The target is a HIT family protein from Geobacteraceae.

Target sequence: MLGFAKKCPFCSDEISHRILMEQGTVFAVEDLYPVTQGHLLVIPRRHTLDYFSMTDEERFDAQQMLLALREQIMRYDSTVQGFNIGVNCGPVAGQSILHAHIHLIPRREGIELFSRHFGYLGSSRS

Starting nanobody (VHH) binder, numbered sequentially along the chain: EVQLLESGGGEVQPGGSLRLSCAASGFTVSGFPMSWYRQAPGKQREWVSTILMSGWPLYAESVKGRFTISRDNAKNTLYLQMSSLRAEDTAVYYCARIGPFGGSEDPDDAYSVWGQGTLVTVKP

The predicted pose of the binder on its target:
Amino acid sequence: MLGFAKKCPFCSDEISHRILMEQGTVFAVEDLYPVTQGHLLVIPRRHTLDYFSMTDEERFDAQQMLLALREQIMRYDSTVQGFNIGVNCGPVAGQSILHAHIHLIPRREGIELFSRHFGYLGSSRS
Amino acid sequence: EVQLLESGGGEVQPGGSLRLSCAASGFTVSGFPMSWYRQAPGKQREWVSTILMSGWPLYAESVKGRFTISRDNAKNTLYLQMSSLRAEDTAVYYCARIGPFGGSEDPDDAYSVWGQGTLVTVKP
């Protein structure tokens, strides 16, 4: 088994305690350092490096989860007016955890001005 | 000290309704994400629904539109209102407290806590 199991935060037993939503091959947790309130990560269960190494099933399950999250969040929180979806693939692109994870970042007018970094990435990726 | 006690399970006919309750002690339900899971005999545990600390409810596709998660902070209780029940909803339902993100001044808060489960049987 390749080497990040004990050091990968998304493979550890500890992440299982933080799962907010799961279906099929993917699950969702809150980001440790949220850009905005409600910033979620969609993560494949299998340890795999980035979006490009995910299987077709994993990408499909992630898409379905992202669609469901958007629908449900907007239904219950009218202040959310948009989202960034983004994936950092590779350390040069800002990937710090070498287990694929897709950011879903809710956006609201006037409240989300404290960090520009993922907004940059989200704009280039969306 | 931290405990979750589910109740409200039972037998119902298809199309019927039940409300499950999960009484919490040793913590405040609004301070954690709270979830329902279920497990049918011989099958893997399946996530059903989560209510976030913000109050945002999330649902599995299989129950969306039929089940409603809610909490009553005054009673420190989580609920699952189930309607339009089907045979595939037959399972033991578990309430769970999910470890909150970034809030582990107490390391025990980082671990999920589970109830004993309550059986829901939808008769064929």

All structures and effects on binding are computed estimates, untested by experiment.

The first mutant, p.Tyr111Thr, scores far below the starting design. Tyr111, in the binder's CDR3 loop, rests against His17 on a target helix. With threonine, the binder has no reliable placement on the target, possibly because a short, branched side chain cannot cover the histidine as an aromatic ring does. The start remains the working design.

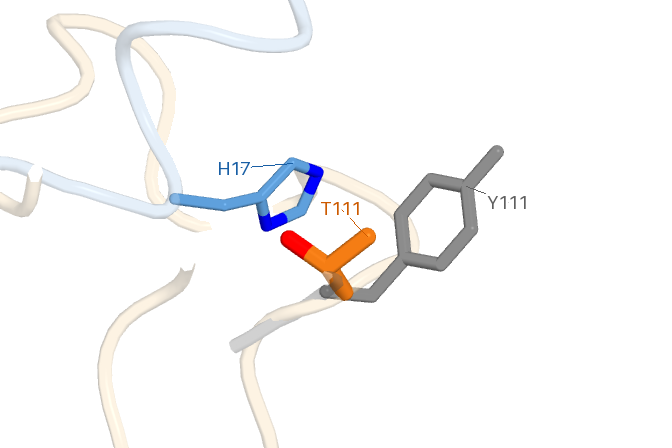
The p.Tyr111Thr mutant is laid onto the earlier pose beside target His17, with the old side chain gray, the new one orange and the target residue blue. Only one of the repeated predictions is pictured each time, with dashes for its possible hydrogen bonds; a bond that most other predictions lack is treated as absent in the text.

Next door in CDR3, p.Ala110Leu gives a large predicted gain. Alanine only grazes target His17 and Arg18, whereas leucine lies against Arg18 and hydrogen-bonds to it through its own backbone. The longer nonpolar side chain plausibly suits the hydrocarbon stem of the arginine. Leu110 enters the working design.

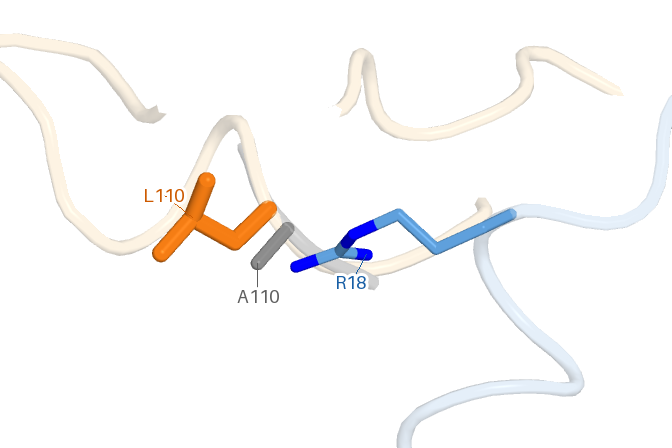
The p.Ala110Leu change is shown with target Arg18.

With p.Gly55His in CDR2, predicted binding is weaker. Glycine brushes target Tyr76, and histidine finds no lasting partner. Elsewhere, binder Tyr37 gains packing against target Glu22 and binder Phe101 against target Pro34, but target Arg18 loses both its contact with Phe101 and its hydrogen bond to the binder's Leu110 backbone. The cost may come from this wider rearrangement. Gly55 stays.

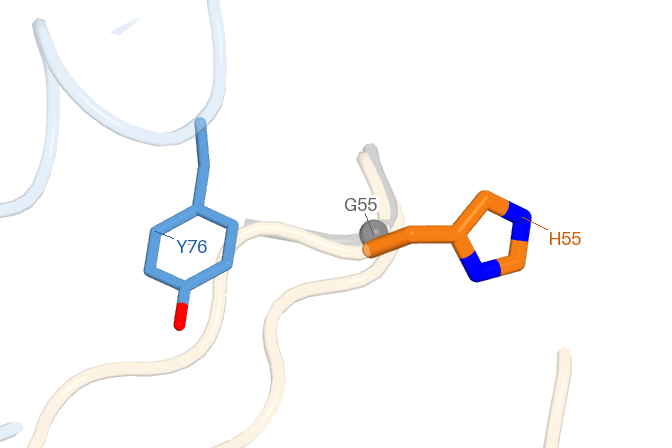
The p.Gly55His change appears alongside target Tyr76.

Also in CDR2, p.Leu52His comes out far behind in the prediction. Leu52 joins binder Pro33 and Thr50 around Leu20, on a target strand, and the mutant yields no trustworthy complex. A polar ring is probably a poor substitute in this hydrophobic contact between leucines, and Leu52 is retained.

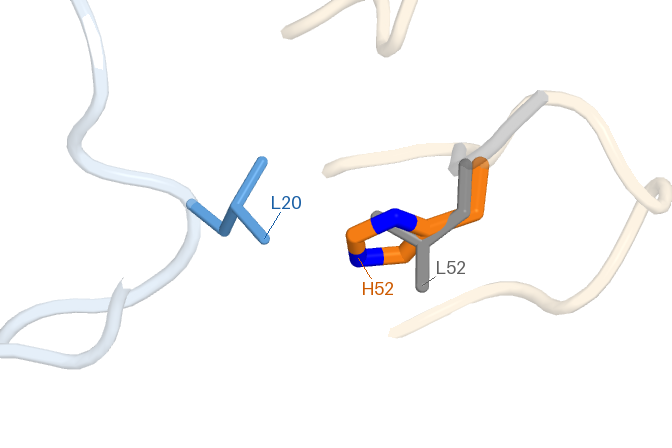
The p.Leu52His mutant is superimposed on the earlier pose near target Leu20.

The CDR3 mutant p.Phe101Pro scores above the working design. Phenylalanine spreads across target Arg18, Glu30 and Leu32, while proline keeps only the strand residue Glu30. The backbone hydrogen bond from binder Leu110 to target Arg18 also disappears. These contacts do not explain the gain, though proline might help by restricting the loop to a suitable shape. Pro101 is carried forward with Leu110.

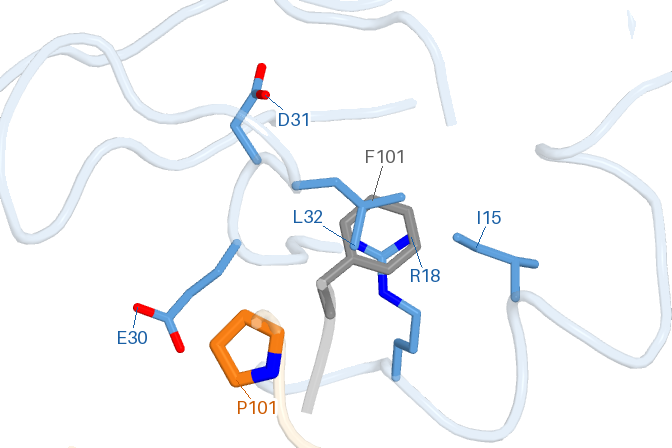
The p.Phe101Pro change is drawn with target residues including Arg18, Glu30 and Leu32.

Predicted affinity is much lower with p.Leu58Phe. This CDR2 leucine meets Leu69 on a target helix, and with phenylalanine the binder's position becomes uncertain. Both side chains are hydrophobic, so the likely difficulty is fitting a broad, rigid ring into the same space. The change is dropped.

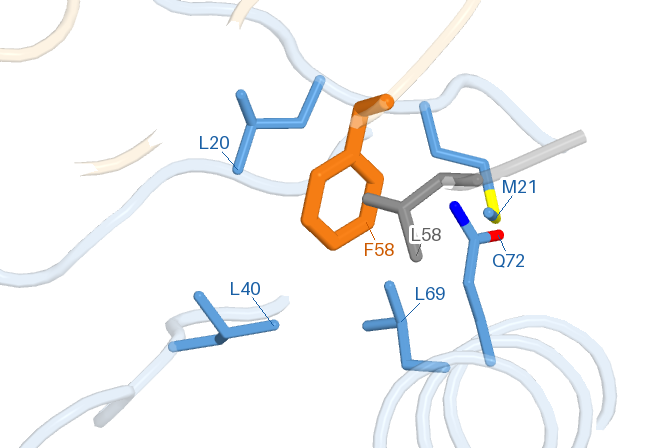
The p.Leu58Phe change is shown among target Leu20, Met21, Leu40, Leu69 and Gln72.

At the same position, p.Leu58Val brings a large predicted loss. The binder adopts a different pose, in which Val58 has left target Leu69 and only skims target His17 and Ile19. Valine is shorter and branches nearer the backbone, so it may lack the reach to hold the original arrangement. Leu58 stays.

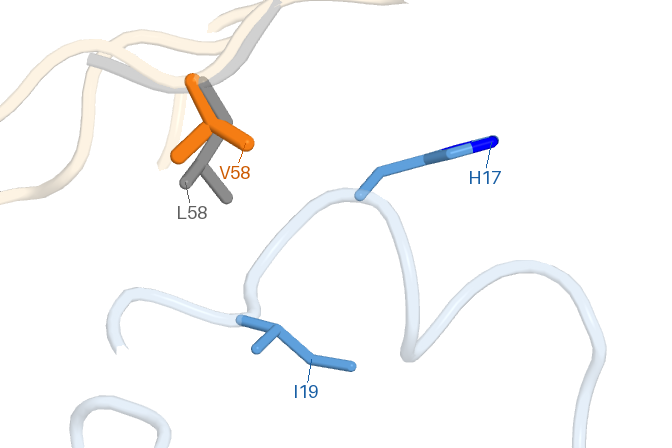
For p.Leu58Val, the old binder is laid onto the new pose beside target His17 and Ile19.

The double CDR2 mutant p.Pro57Met/p.Leu58Ser falls far behind in the prediction and is set aside. In the working design, Pro57 leans on target Tyr76 and Leu58 on target Leu69; the mutant has no convincing bound arrangement. Trading leucine for a small polar residue fits the sensitivity already seen at position 58, but the effects of the two changes cannot be separated.

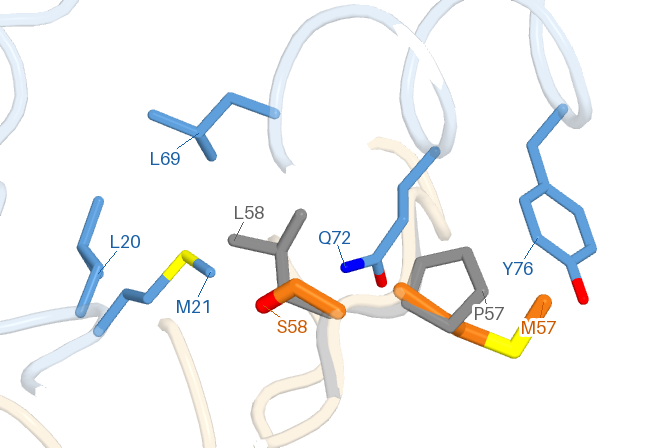
The p.Pro57Met/p.Leu58Ser mutant is overlaid on the earlier pose, with target residues including Leu69, Gln72 and Tyr76.

For p.Ser54Gln/p.Trp56Thr, also in CDR2, predicted binding is stronger. Ser54 has no regular partner, and glutamine only just reaches target Gln37. Trp56 contacts target Gly38, Ile73 and Asp77, with a hydrogen bond to Asp77, whereas threonine settles against the helical residues Gln72, Ile73 and Tyr76.

The neighboring binder residues adjust too. Leu58 adds contacts with target Met21 and Gln72, and the backbone hydrogen bond to Gln72 passes from binder Tyr59 to Pro57. A smaller residue at 56 may let the loop sit more snugly against the helix, although neither change is tested alone. Both join the working design.

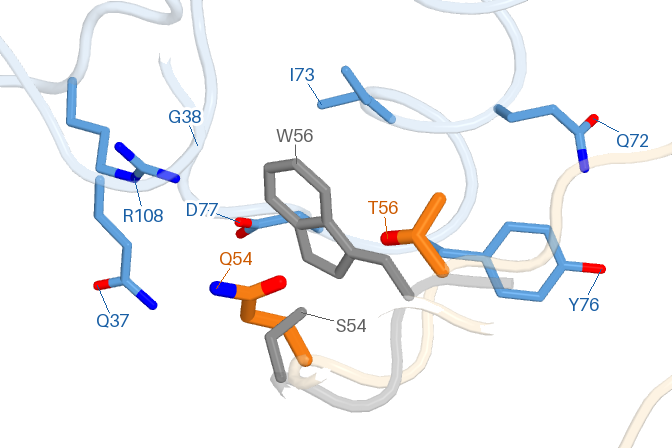
The p.Ser54Gln/p.Trp56Thr changes appear with target residues including Gln37, Gln72, Ile73, Tyr76 and Asp77.

Pairing CDR2 and CDR3 changes, p.Leu52Val/p.Pro100Tyr scores far below the updated working design. Leu52 normally touches target Leu20, while Pro100 has no persistent contact, and the mutant cannot be placed with confidence. Shortened reach toward Leu20, loss of proline's constraint on the loop, or both could be responsible. Neither change is kept.

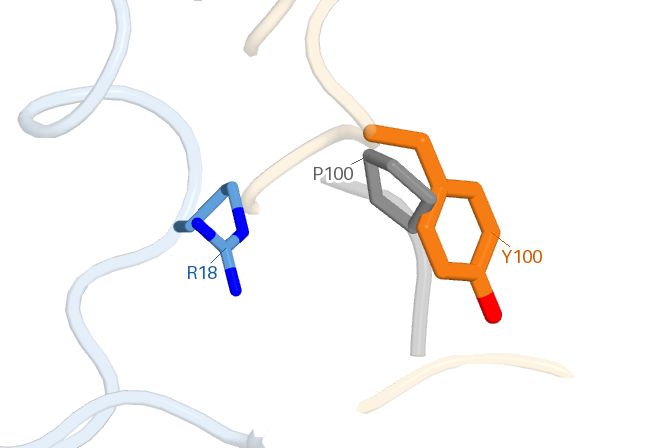
The p.Pro100Tyr change is shown near target Arg18, with the mutant laid onto the earlier pose.

The prediction is essentially unchanged by p.Pro101Ser in CDR3. Serine preserves proline's packing against target Glu30 and adds hydrogen bonds to target Arg18 and the Glu30 backbone. The new bonds may merely repay the cost of stripping water from polar groups or of loosening the loop. Small residues of quite different chemistry seem acceptable here, and the working design keeps Pro101.

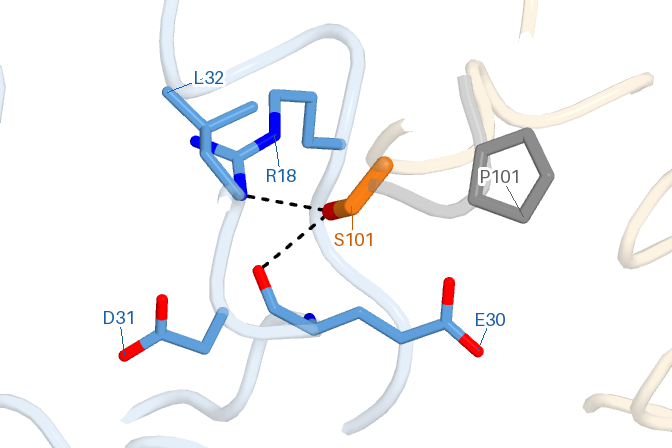
The p.Pro101Ser change is drawn with target Arg18, Glu30, Asp31 and Leu32.

Further along CDR3, p.Gly102Leu/p.Gly103Phe makes predicted binding much weaker. Gly102 has only a glancing contact with target Leu32, Gly103 has no stable one, and the mutant gives no well-defined complex. Glycine permits tight turns and takes little room, so bulky replacements could distort or crowd the loop. Both glycines remain.

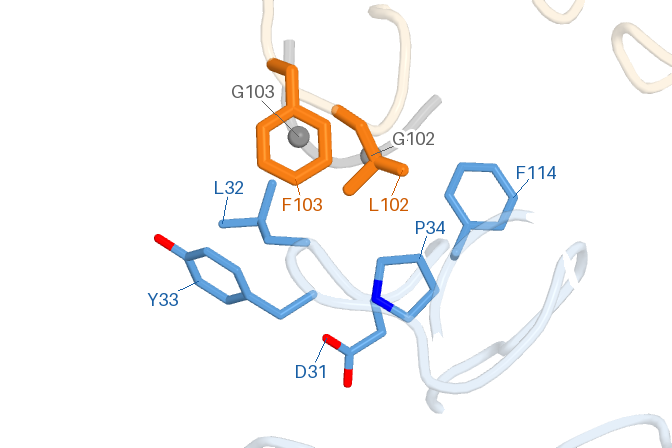
The p.Gly102Leu/p.Gly103Phe changes are shown with target Asp31, Leu32, Tyr33, Pro34 and Phe114.

Applied to the current working design, p.Leu58Val again produces a large predicted loss. Leu58 now nestles among target Met21, Leu69 and Gln72, and valine leaves the binding mode unresolved. The remodeled CDR2 appears to depend on leucine's length and shape too, so the change is discarded.

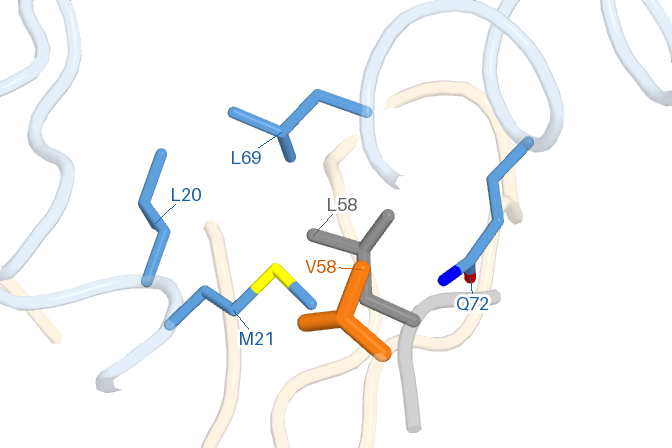
The p.Leu58Val change appears among target Leu20, Met21, Leu69 and Gln72.

The mutant p.Pro57Thr/p.Tyr111Gly has much lower predicted affinity and is not retained. Before the changes, Pro57 in CDR2 lies against target Tyr76 and its backbone hydrogen-bonds to target Gln72, while Tyr111 in CDR3 covers target His17. Afterward, no dependable pose emerges. Removing the tyrosine ring could be enough, judging from p.Tyr111Thr, so the effect of Thr57 is unknown.

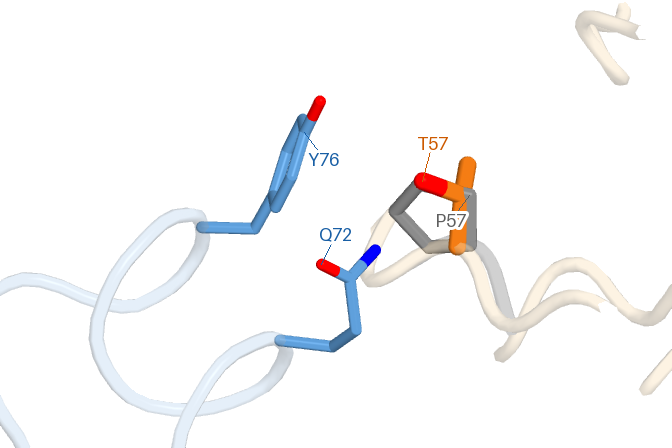
The p.Pro57Thr change is shown beside target Gln72 and Tyr76, with the mutant superimposed on the earlier pose.

Within CDR2, p.Thr50Val/p.Pro57Tyr comes out far behind in the prediction. Thr50 both touches target Leu20 and hydrogen-bonds to its backbone, and Pro57 engages target Gln72 and Tyr76. The mutant's placement is too uncertain to assign contacts. Valine resembles threonine in shape but lacks its hydroxyl, and tyrosine replaces a compact, constrained residue with a bulky one. Either could matter, and both are dropped.

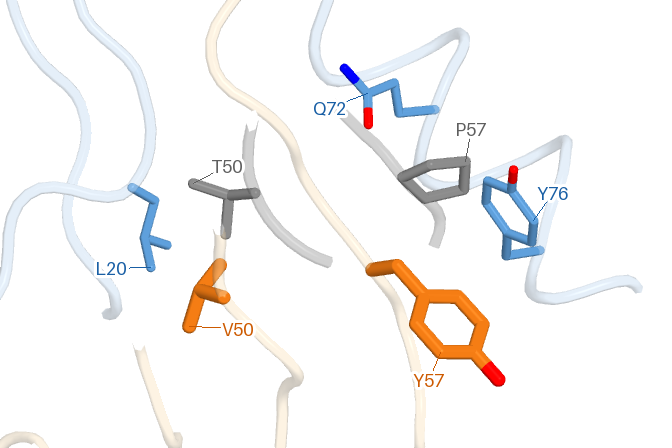
The p.Thr50Val/p.Pro57Tyr changes are drawn with target Leu20, Gln72 and Tyr76.

With p.Gly99Asp/p.Tyr111Leu in CDR3, the predicted loss is large. Both original residues hold target His17, Gly99 through a hydrogen bond between backbones and Tyr111 through packing, and the mutant finds no credible docking position. Aspartate may obstruct the close backbone approach, or leucine may be an inadequate stand-in for a flat ring. The working design stands.

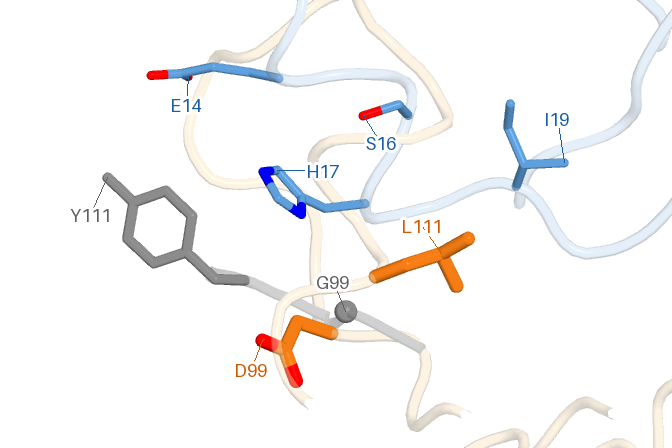
The p.Gly99Asp/p.Tyr111Leu mutant is laid onto the earlier pose near target Glu14, Ser16, His17 and Ile19.

The adjacent CDR3 changes p.Ile98Trp/p.Gly99Tyr score far below the working design. Ile98 ordinarily rests on target Arg18, next to the backbone bond between Gly99 and target His17. No reliable complex is modeled for the mutant, perhaps because this close-fitting stretch lacks room for two large aromatic side chains. Their separate effects are unresolved, and neither is adopted.

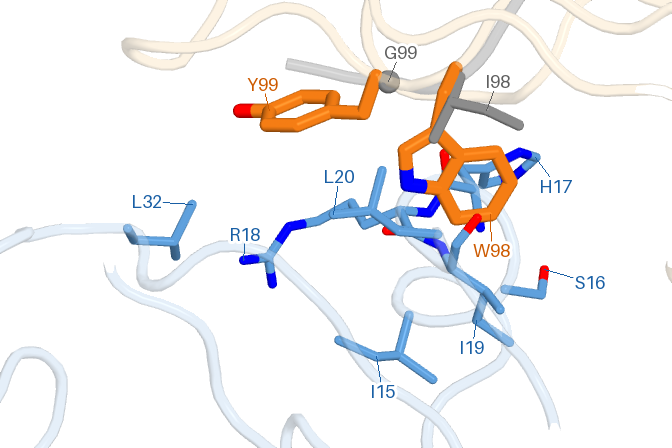
The p.Ile98Trp/p.Gly99Tyr mutant is overlaid on the earlier pose, with target residues including His17, Arg18 and Leu20.

On its own, p.Gly103Phe in CDR3 gives much weaker predicted binding. Neither residue makes sustained contact with the target, yet CDR2 shifts: binder Thr56 loses its packing against target Gln72, binder Leu58 loses target Met21, and the backbone hydrogen bond to Gln72 returns from binder Pro57 to Tyr59. Local contacts offer no explanation, which suggests an indirect effect through loop shape. Gly103 stays.

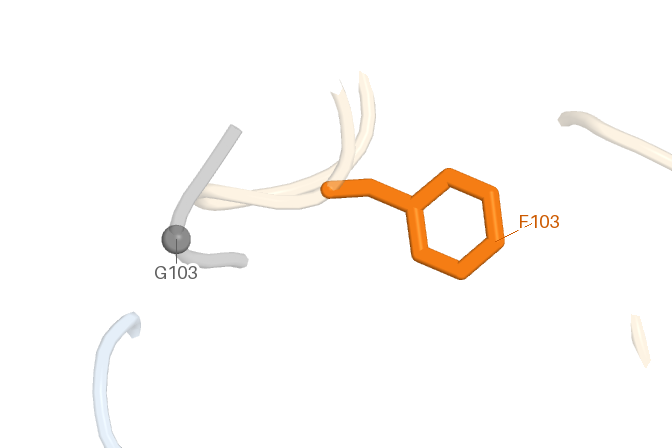
For p.Gly103Phe, the old binder is laid onto the new pose, with no target residue near enough to be drawn.

The best design of the series carries p.Ser54Gln/p.Trp56Thr/p.Phe101Pro/p.Ala110Leu. It comes out far ahead of the start in the prediction, and its interface is modeled with confidence.

Final sequence: EVQLLESGGGEVQPGGSLRLSCAASGFTVSGFPMSWYRQAPGKQREWVSTILMQGTPLYAESVKGRFTISRDNAKNTLYLQMSSLRAEDTAVYYCARIGPPGGSEDPDDLYSVWGQGTLVTVKP

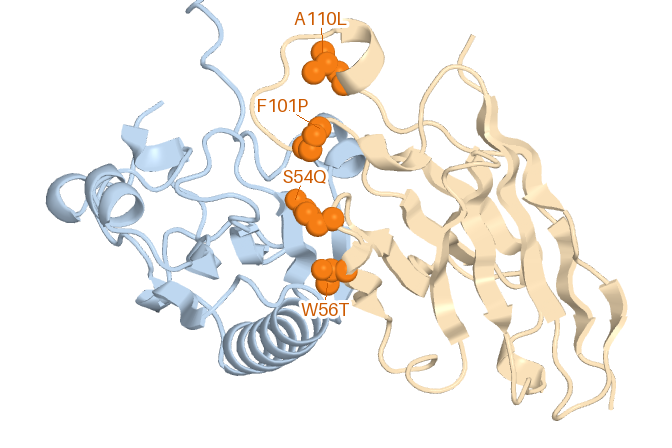
The whole final complex is shown with the target pale blue, the binder pale orange and the side chains that differ from the start as orange spheres.

Against this target, the predictions favor a binder that covers the Leu20 to Glu22 strand and the helical patches beside it. Binder Pro33, Thr50 and Leu52 surround target Leu20, with nonpolar leucine preferred over histidine at 52, while Trp47 and Thr50 hydrogen-bond to its backbone. In the framework, Tyr37 hydrogen-bonds to target Glu22 and Lys64 forms a salt bridge with target Glu71, though neither is varied here. Toward the target helix bearing Leu69, Gln72 and Tyr76, the favored CDR2 has leucine at 58, proline at 57, and the compact Thr56 together with Gln54.

Around target His17 and Arg18, the predictions favor keeping binder Ile98, Gly99, Ser112 and the aromatic Tyr111. Leucine is preferred to alanine at 110, although its contact with Arg18 is not a steady feature of the final interface. Facing target Glu30, position 101 does best with a small residue, either proline or serine. The changes to avoid are a shorter or aromatic side chain at 58, histidine at 52 or 55, removal of the ring at 111, and bulk at Gly103, which appears to matter even without a steady target contact.